Student: Which part of the target does the binder cover? The target is an XRE family transcriptional regulator from Bacillota: MIDDSSMKFCNLLAQMIKEAGLSNVKFYTALGIKKPYFYDILSGKVNPPPSERQFAMLRLLKPKPEQIELFFDLAAQERNEVPADIAQTLKNKDLCRELRNDIDYEKLLKNGEYKNE

The starting binder is a nanobody, numbered sequentially along its chain: QVKLQESGGGLVQPGGSLRLSCASSVPVSKIEYMGWYRQAPGKQRELVAGIDKEGDIDYADSVKGRFTISRDDAKNTVFLQMNSLTTEDTAVYYCNALYFSDFKFEEYWGQGTQVTVSS

Predicted structure:
């Protein structure tokens, strides 16, 4: 079981590639990205990749379900974004509408005003 | 369709050498990645070595310094030179390829060749 209290995206990615039985060369070749960019990701020199590439990585890695959630959470934390699996799910307009019913827009806009002062 | 045919397996004494070959039905110059995996009885299939079209090579830690992978475009073949063999190298060795066609990658496997290291 992965200890996610200290895990970074690049460390999880390296572990997942090994567990999938892939070499680094095979992985980035199949993913269709250049070697320098791959190693920038793997070393933590750059942020985790954008959402489309995150999904492509998971299709190659085929990890256990518990690792999928951690993968998306770590990428989102380091990119300061909503997790890609959640963002993709919310393209469903009915789900988006249901969530909006619970949003207090007065409170939301007031909090943003504080940060802009 | 890409067909991969392994050869060169056999029985060898510890400390000996074997050279595996993987012949491709398409030019290896069109294959983006070729590699060798192995599977011992009761174990998971594991990476041994791989080489891409640009010549970048990966080796498993357990074979570094003993095994050498190479590509020969003229022979449409990838080789695995295995030196200093031990009984732990006994396995079926499989050739693997990533072929790019119609703007997507397709993965192919050979049928395998047995390598047995026994005194």
């Amino acid at each position: 079981m992965i200890d996610d209290s200290s895990m970074k995206f690049c460390n999880l990615l390296a572990q997942m590639i090994k567990e999938a039985g892939l070499s680094n060369v095979k992985f980035y070749t199949a993913l269709g990205i250049k070697k320098p960019y791959f190693y920038d990701i793997l070393s933590g020199k750059v942020n985790p990749p954008p959402s489309e590439r995150q999904f492509a990585m998971l299709r190659l890695l085929k990890p256990k379900p518990e690792q999928i959630e951690l993968f998306f959470d770590l990428a989102a934390q380091e990119r300061n974004e909503v997790p890609a699996d959640i963002a993709q799910t919310l393209k469903n307009k009915d789900l988006c509408r249901e969530l909006r019913n619970d949003i207090d827009y007065e409170k939301l806009l007031k909090n943003g005003e504080y940060k802009n002062e | 369709q890409v067909k991969l045919q392994e050869s060169g397996g056999g029985l060898v004494q510890p400390g000996g050498s074997l050279r595996l070959s993987c012949a491709s039905s398409v030019p290896v110059s069109k294959i983006e990645y070729m590699g060798w995996y192995r599977q011992a009885p009761g174990k998971q299939r594991e990476l041994v070595a791989g080489i891409d079209k640009e010549g970048d090579i990966d080796y498993a830690d357990s074979v570094k310094g003993r095994f050498t992978i190479s590509r020969d475009d003229a022979k449409n073949t990838v080789f695995l030179q295995m030196n200093s063999l031990t009984t732990e190298d006994t396995a079926v060795y499989y050739c693997n390829a990533l072929y790019f066609s119609d703007f997507k990658f397709e993965e192919y496997w050979g049928q395998g060749t047995q390598v047995t290291v026994s005194s």

Tutor: It covers the target's loop around Gly21 and Ser23, the helix from Asn24 to Ala30, and nearby Lys35. All structures and binding outcomes here are computed, not measured. Each variant is compared with the reference, the best design so far.

Student: The binder's Asp52, in CDR2, rests against the target's Val25. How would you characterise Asp52 to Val?

Tutor: Predicted binding suffers, and no reliable pose emerges. Although its neighbour is hydrophobic, this position may need a polar group. Asp52 stays.

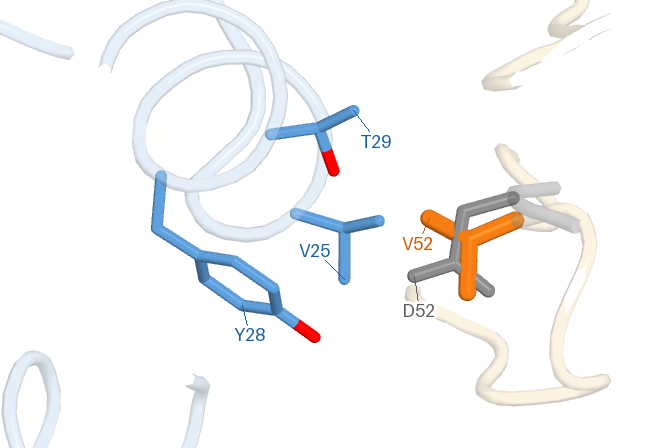
Asp52 to Val near the target's Val25, Tyr28 and Thr29, with the old side chain gray, the new one orange and target residues blue. Only one of the repeated predictions is pictured each time, with dashes for its possible hydrogen bonds; the text counts only contacts that most of the models share.

Student: Asp58, also in CDR2, hydrogen-bonds to the target's Ser23 and the backbone of Asn24 and Val25, and packs against Ser23 and Val25. Would Asp58 to Glu hold more firmly?

Tutor: No, less firmly in the prediction, with no dependable pose. Aspartate suits the exposed backbone NH groups at the start of a helix, and an extra carbon probably misplaces the carboxylate.

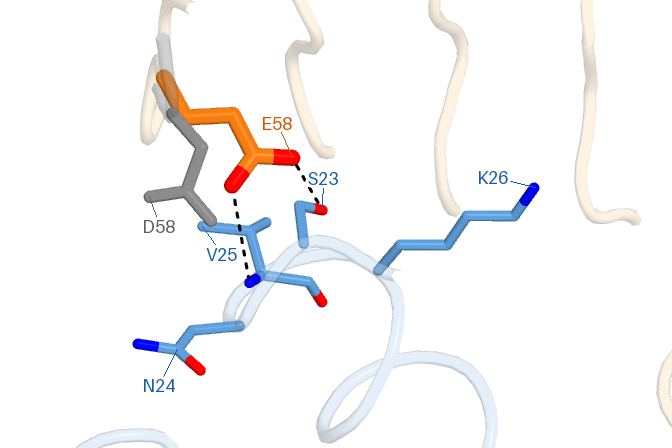
Asp58 to Glu beside the target's Ser23, Asn24, Val25 and Lys26.

Student: Tyr33 in CDR1 hydrogen-bonds to the target's Ser23 and lies against Val25 and Lys26. Is Tyr33 to Trp favourable?

Tutor: Favourable, as modelled. Tryptophan gives up the Ser23 bond but keeps Val25 and Lys26 and reaches Thr29. Broader cover of the helix seems to outweigh the lost bond. This becomes the reference.

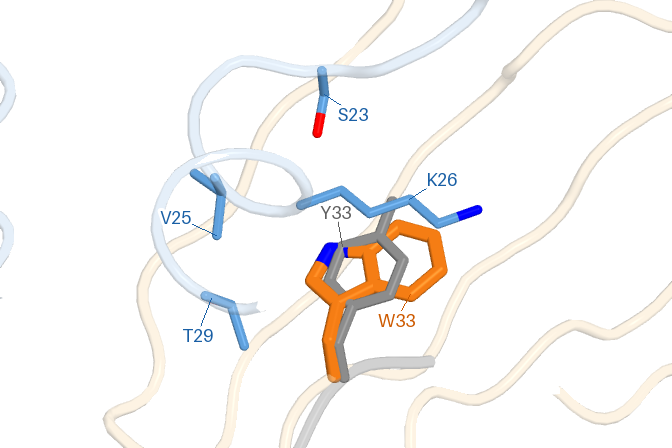
Tyr33 to Trp with the target's Ser23, Val25, Lys26 and Thr29.

Student: What do Asp52 to Gln, Asp58 to Tyr and Phe105 to Val together do to affinity? The aspartates sit by the target's Val25, and Phe105 in CDR3 touches Ala30.

Tutor: They lower predicted affinity sharply, leaving the pose uncertain. Losing Asp58's hydrogen bonds is a plausible cause, but this variant cannot separate the three mutations.

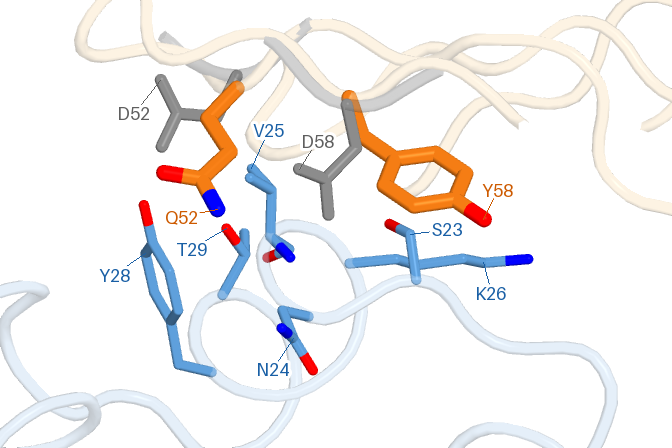
Asp58 to Tyr and Asp52 to Gln, overlaid on the reference pose, with the target's Ser23 to Lys26, Tyr28 and Thr29.

Student: Any penalty from combining Trp33 to Tyr, Asn96 to Glu and Phe105 to Tyr? Trp33 covers the target's helix, Asn96 in CDR3 hydrogen-bonds to Lys26, and Phe105 meets Ala30.

Tutor: Yes, a large predicted penalty, and no trustworthy pose. The variant undoes the tryptophan gain, and Glu96 might crowd the groups around Lys26 despite its complementary charge. No single mutation can be blamed.

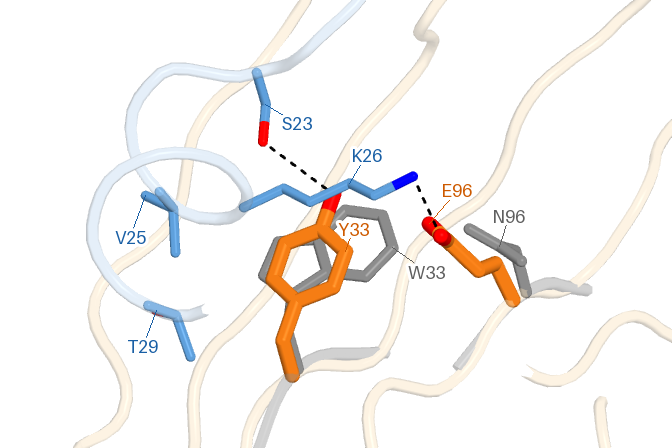
Trp33 to Tyr and Asn96 to Glu near the target's Ser23, Val25, Lys26 and Thr29.

Student: Would Asp58 to Arg, at the start of the target's helix, leave binding any different?

Tutor: Yes, it is predicted to be much weaker, without a settled pose. Arginine is long, positive and a hydrogen-bond donor, probably a poor match for backbone groups that want an acceptor.

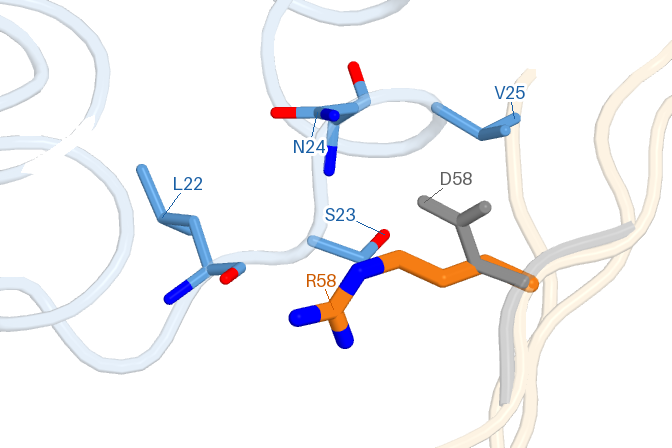
Asp58 to Arg, overlaid on the reference pose, with the target's Leu22 to Val25.

Student: How about Trp33 to Leu, Asp56 to Glu and Phe105 to Met? Trp33 and Phe105 lie on the target's helix, while Asp56 in CDR2 touches Val25, hydrogen-bonds to Tyr28 and forms a salt bridge with Lys35.

Tutor: Predicted binding is about unaltered, but the nanobody sits differently. Leu33 meets the target's Tyr39, Glu56 touches Val25 and makes a backbone hydrogen bond with Lys35, and Met105 packs on Leu42 and makes a backbone hydrogen bond with Asn11. That says little about these mutations in the original pose, and the reference stands.

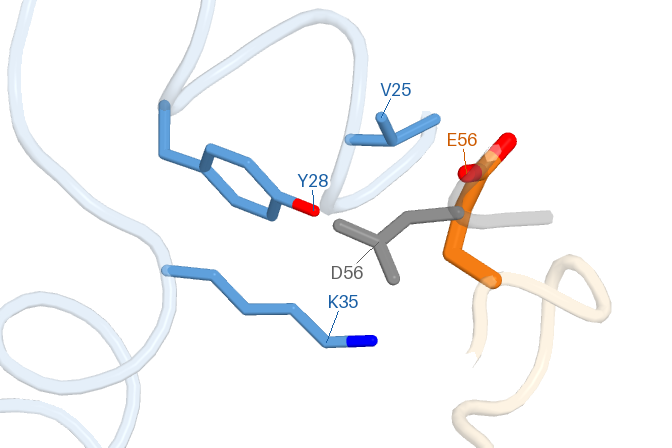
Asp56 to Glu with the target's Val25, Tyr28 and Lys35.

Student: With Asp58 to Leu, replacing the carboxylate by the target's Ser23, would the binder grip more firmly?

Tutor: No, far less firmly by the prediction, and its placement is unclear. Leucine has a similar branched shape but cannot accept hydrogen bonds, so shape alone seems insufficient.

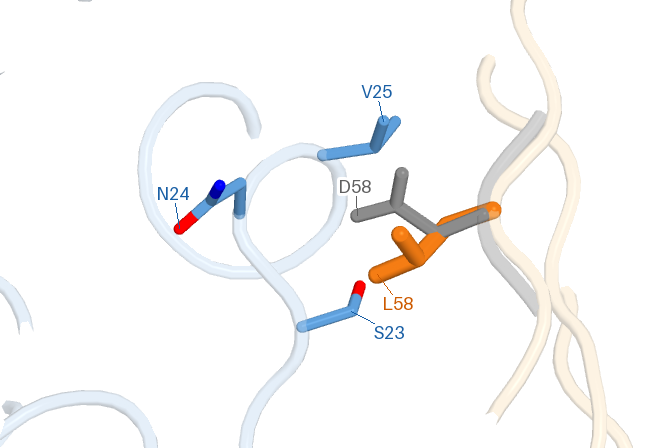
Asp58 to Leu, overlaid on the reference pose, with the target's Ser23, Asn24 and Val25.

Student: Glu54 in CDR2 has no lasting contact with the target. Is Glu54 to Asp favourable or unfavourable?

Tutor: Neither; it looks neutral in the prediction. Aspartate keeps the charge and makes no steady contact either, so the interface probably hardly notices. Glu54 stays.

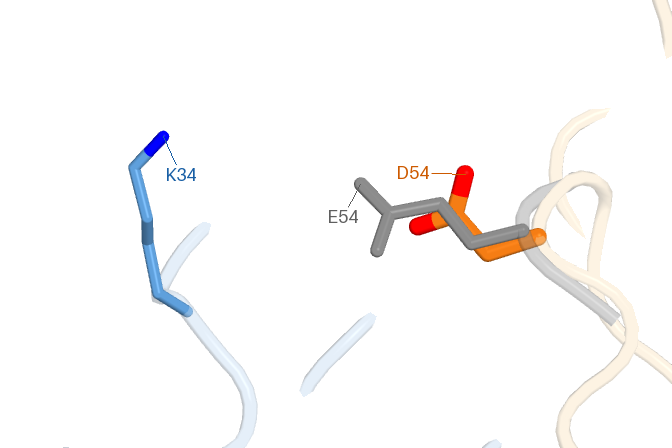
Glu54 to Asp with the target's Lys34.

Student: What do Ile57 to Ala, Phe105 to Met and Glu106 to Arg do to affinity? Ile57 in CDR2 grazes the target's Val25, Phe105 rests on Ala30, and Glu106 in CDR3 has no steady partner.

Tutor: They raise predicted affinity, and all three enter the reference. Ala57 and Arg106 make no steady contact, and Met105 only brushes Thr29 and Ala30. Elsewhere, the binder's framework Leu47 gains packing on the target's Leu22, while Asp56 loses its bond to Tyr28. These contacts don't clearly explain the gain, and no one mutation can take the credit.

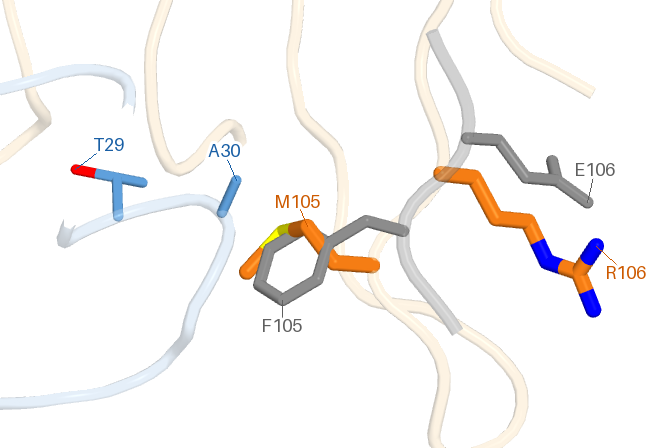
Phe105 to Met and Glu106 to Arg with the target's Thr29 and Ala30.

Student: Glu107 in CDR3 forms a salt bridge with the target's Lys26. Any penalty from Glu107 to Gln?

Tutor: Yes, a heavy one in the model, with no convincing pose. Glutamine is nearly the same size but neutral, which suggests that the charge pairing is what matters.

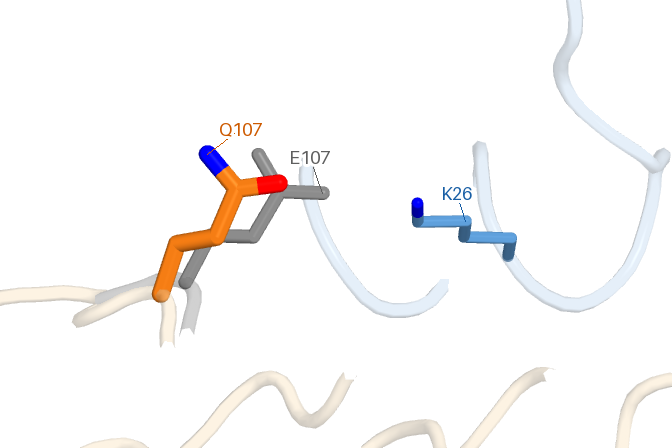
Glu107 to Gln, overlaid on the reference pose, with the target's Lys26.

Student: Would Asp58 to Ile change binding, given that the aspartate packs against the target's Val25 as well as bonding to its backbone?

Tutor: Yes, the computed binding is far weaker and the pose unresolved. As with leucine, a hydrophobic side chain would leave those polar groups without their partner.

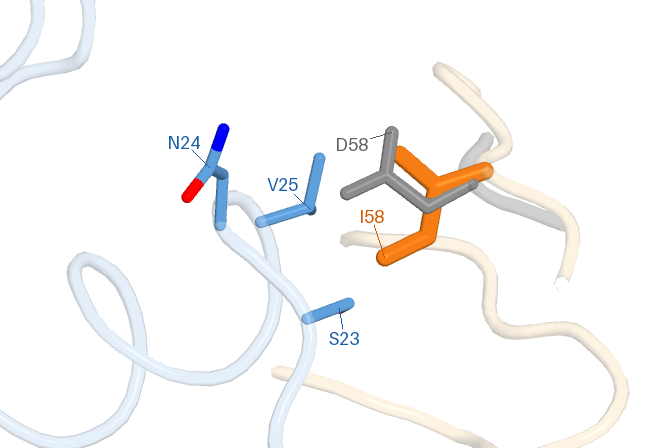
Asp58 to Ile, overlaid on the reference pose, with the target's Ser23, Asn24 and Val25.

Student: Characterise Asp58 to Gly with Asn96 to Asp and Leu98 to Trp. Asp58 binds the start of the target's helix, Asn96 bonds to Lys26, and Leu98 in CDR3 packs on Lys26, Thr29 and Ala30.

Tutor: Predicted binding suffers badly, with no credible pose. Removing the Asp58 side chain might be enough, so the other two mutations cannot be judged individually.

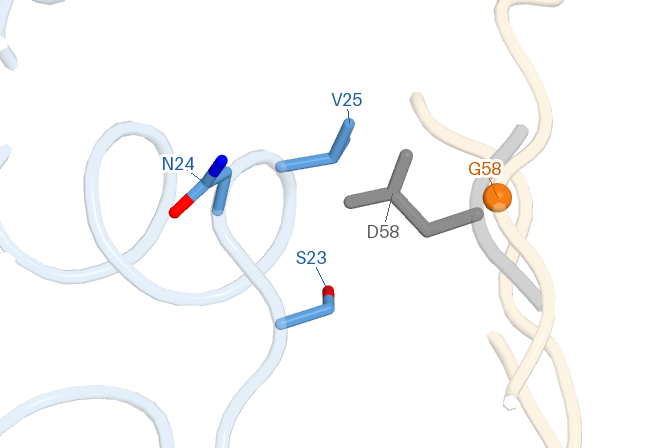
Asp58 to Gly, overlaid on the reference pose, with the target's Ser23, Asn24 and Val25.

Student: Asp56 now packs against the target's Lys35 and forms a salt bridge with it. Would Asp56 to Tyr hold more firmly?

Tutor: No, about as firmly as before, according to the model. Tyrosine packs on Lys35 without the salt bridge, and Asp58 loses its packing on Ser23. This charge pair appears dispensable, or packing compensates for it. Asp56 stays.

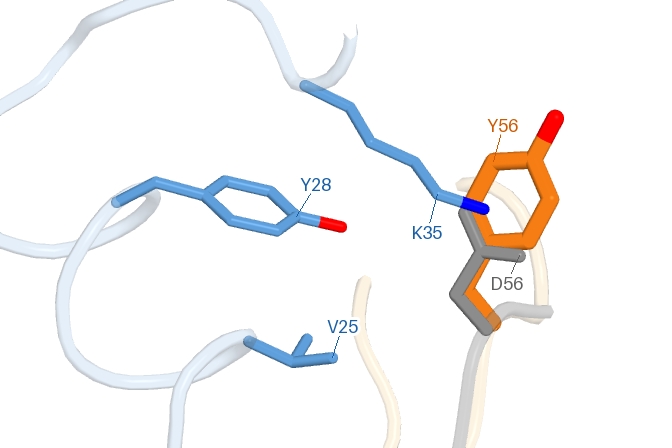
Asp56 to Tyr with the target's Val25, Tyr28 and Lys35.

Student: Is Asp58 to Tyr favourable on its own, in place of the bonds to the target's Ser23, Asn24 and Val25?

Tutor: It is predicted to be strongly unfavourable. The nanobody shifts to another pose, with Tyr58 against the target's Pro36. The ring probably cannot fit where the short carboxylate sat.

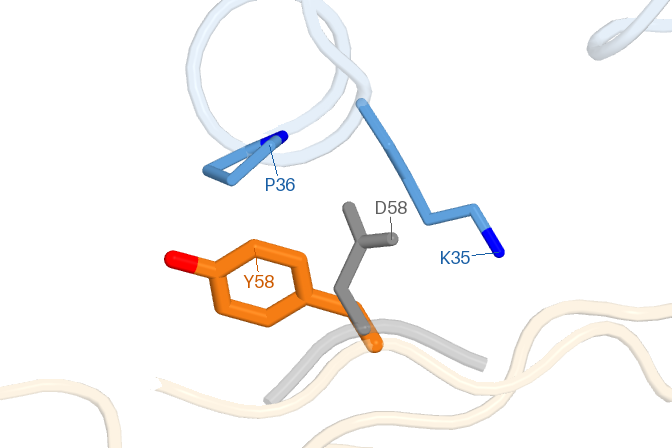
Asp58 to Tyr, with the reference binder laid onto the variant's pose, near the target's Lys35 and Pro36.

Student: What does Asp52 to Tyr do to affinity, where the aspartate leans on the target's Val25?

Tutor: It lowers predicted affinity greatly, and no clear pose results. Tyrosine is likely too bulky here. Considering valine too, the position may want something both small and polar.

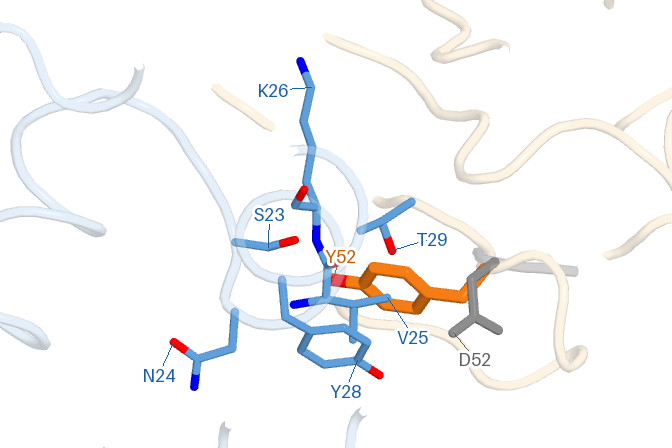
Asp52 to Tyr, overlaid on the reference pose, with the target's Ser23 to Lys26, Tyr28 and Thr29.

Student: Any penalty from Asp52 to Asn, at that same contact with the target's Val25?

Tutor: None; it's a predicted bonus, and this becomes the reference. Asparagine keeps Val25 and adds packing and a hydrogen bond with Thr29, probably because its amide can donate a bond without added bulk. The binder's Asp56 trades its Lys35 contacts for packing and a hydrogen bond with Tyr28, Met105 settles onto Ala30, and Asp58 loses its packing on Ser23.

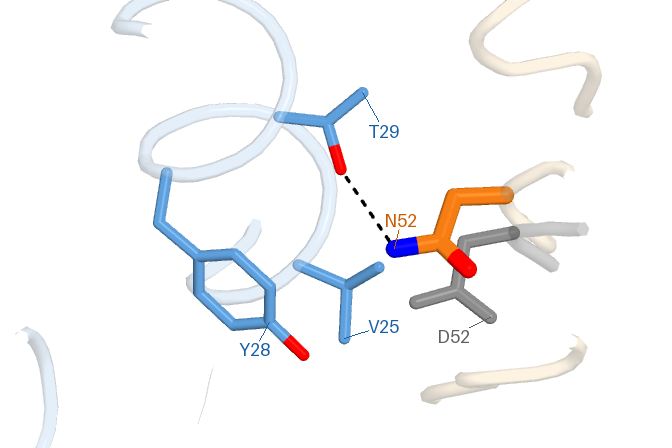
Asp52 to Asn with the target's Val25, Tyr28 and Thr29.

Student: Which design is best overall?

Tutor: That one, carrying Tyr33 to Trp, Asp52 to Asn, Ile57 to Ala, Phe105 to Met and Glu106 to Arg. It is predicted to bind far better than the starting nanobody, with a confidently modelled interface: QVKLQESGGGLVQPGGSLRLSCASSVPVSKIEWMGWYRQAPGKQRELVAGINKEGDADYADSVKGRFTISRDDAKNTVFLQMNSLTTEDTAVYYCNALYFSDFKMREYWGQGTQVTVSS

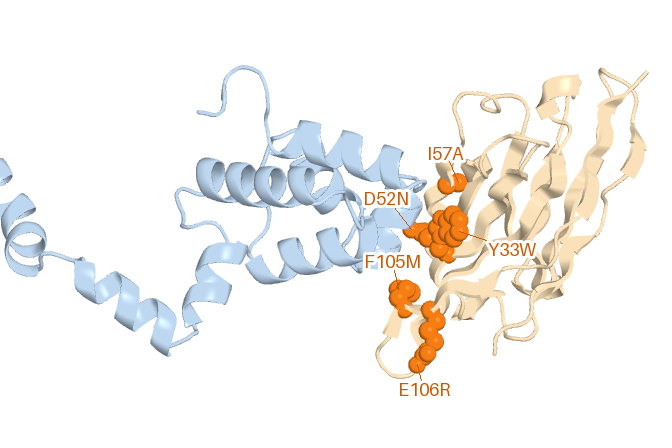
The whole final complex, with the target pale blue, the binder pale orange and the side chains that differ from the start as orange spheres.

Student: So what does this target want from a binder?

Tutor: The predictions favour two polar anchors. One is the binder's Asp58, accepting hydrogen bonds from the target's Ser23 and the backbone of Asn24 and Val25. The other is the negative charge of Glu107 against the target's Lys26, which the binder's Tyr37 and Asn96 also hydrogen-bond.

Along the helix, they favour a broad tryptophan at binder position 33 and a compact asparagine at 52, both reaching the target's Val25 and Thr29. The binder's Leu47, Leu98 and Met105 add hydrophobic packing, though their individual worth is untested. Binder positions 54 and 56 look more tolerant.

They argue against a longer, hydrophobic, aromatic or positive side chain at 58, a hydrophobic or bulky one at 52, and removing the charge at 107.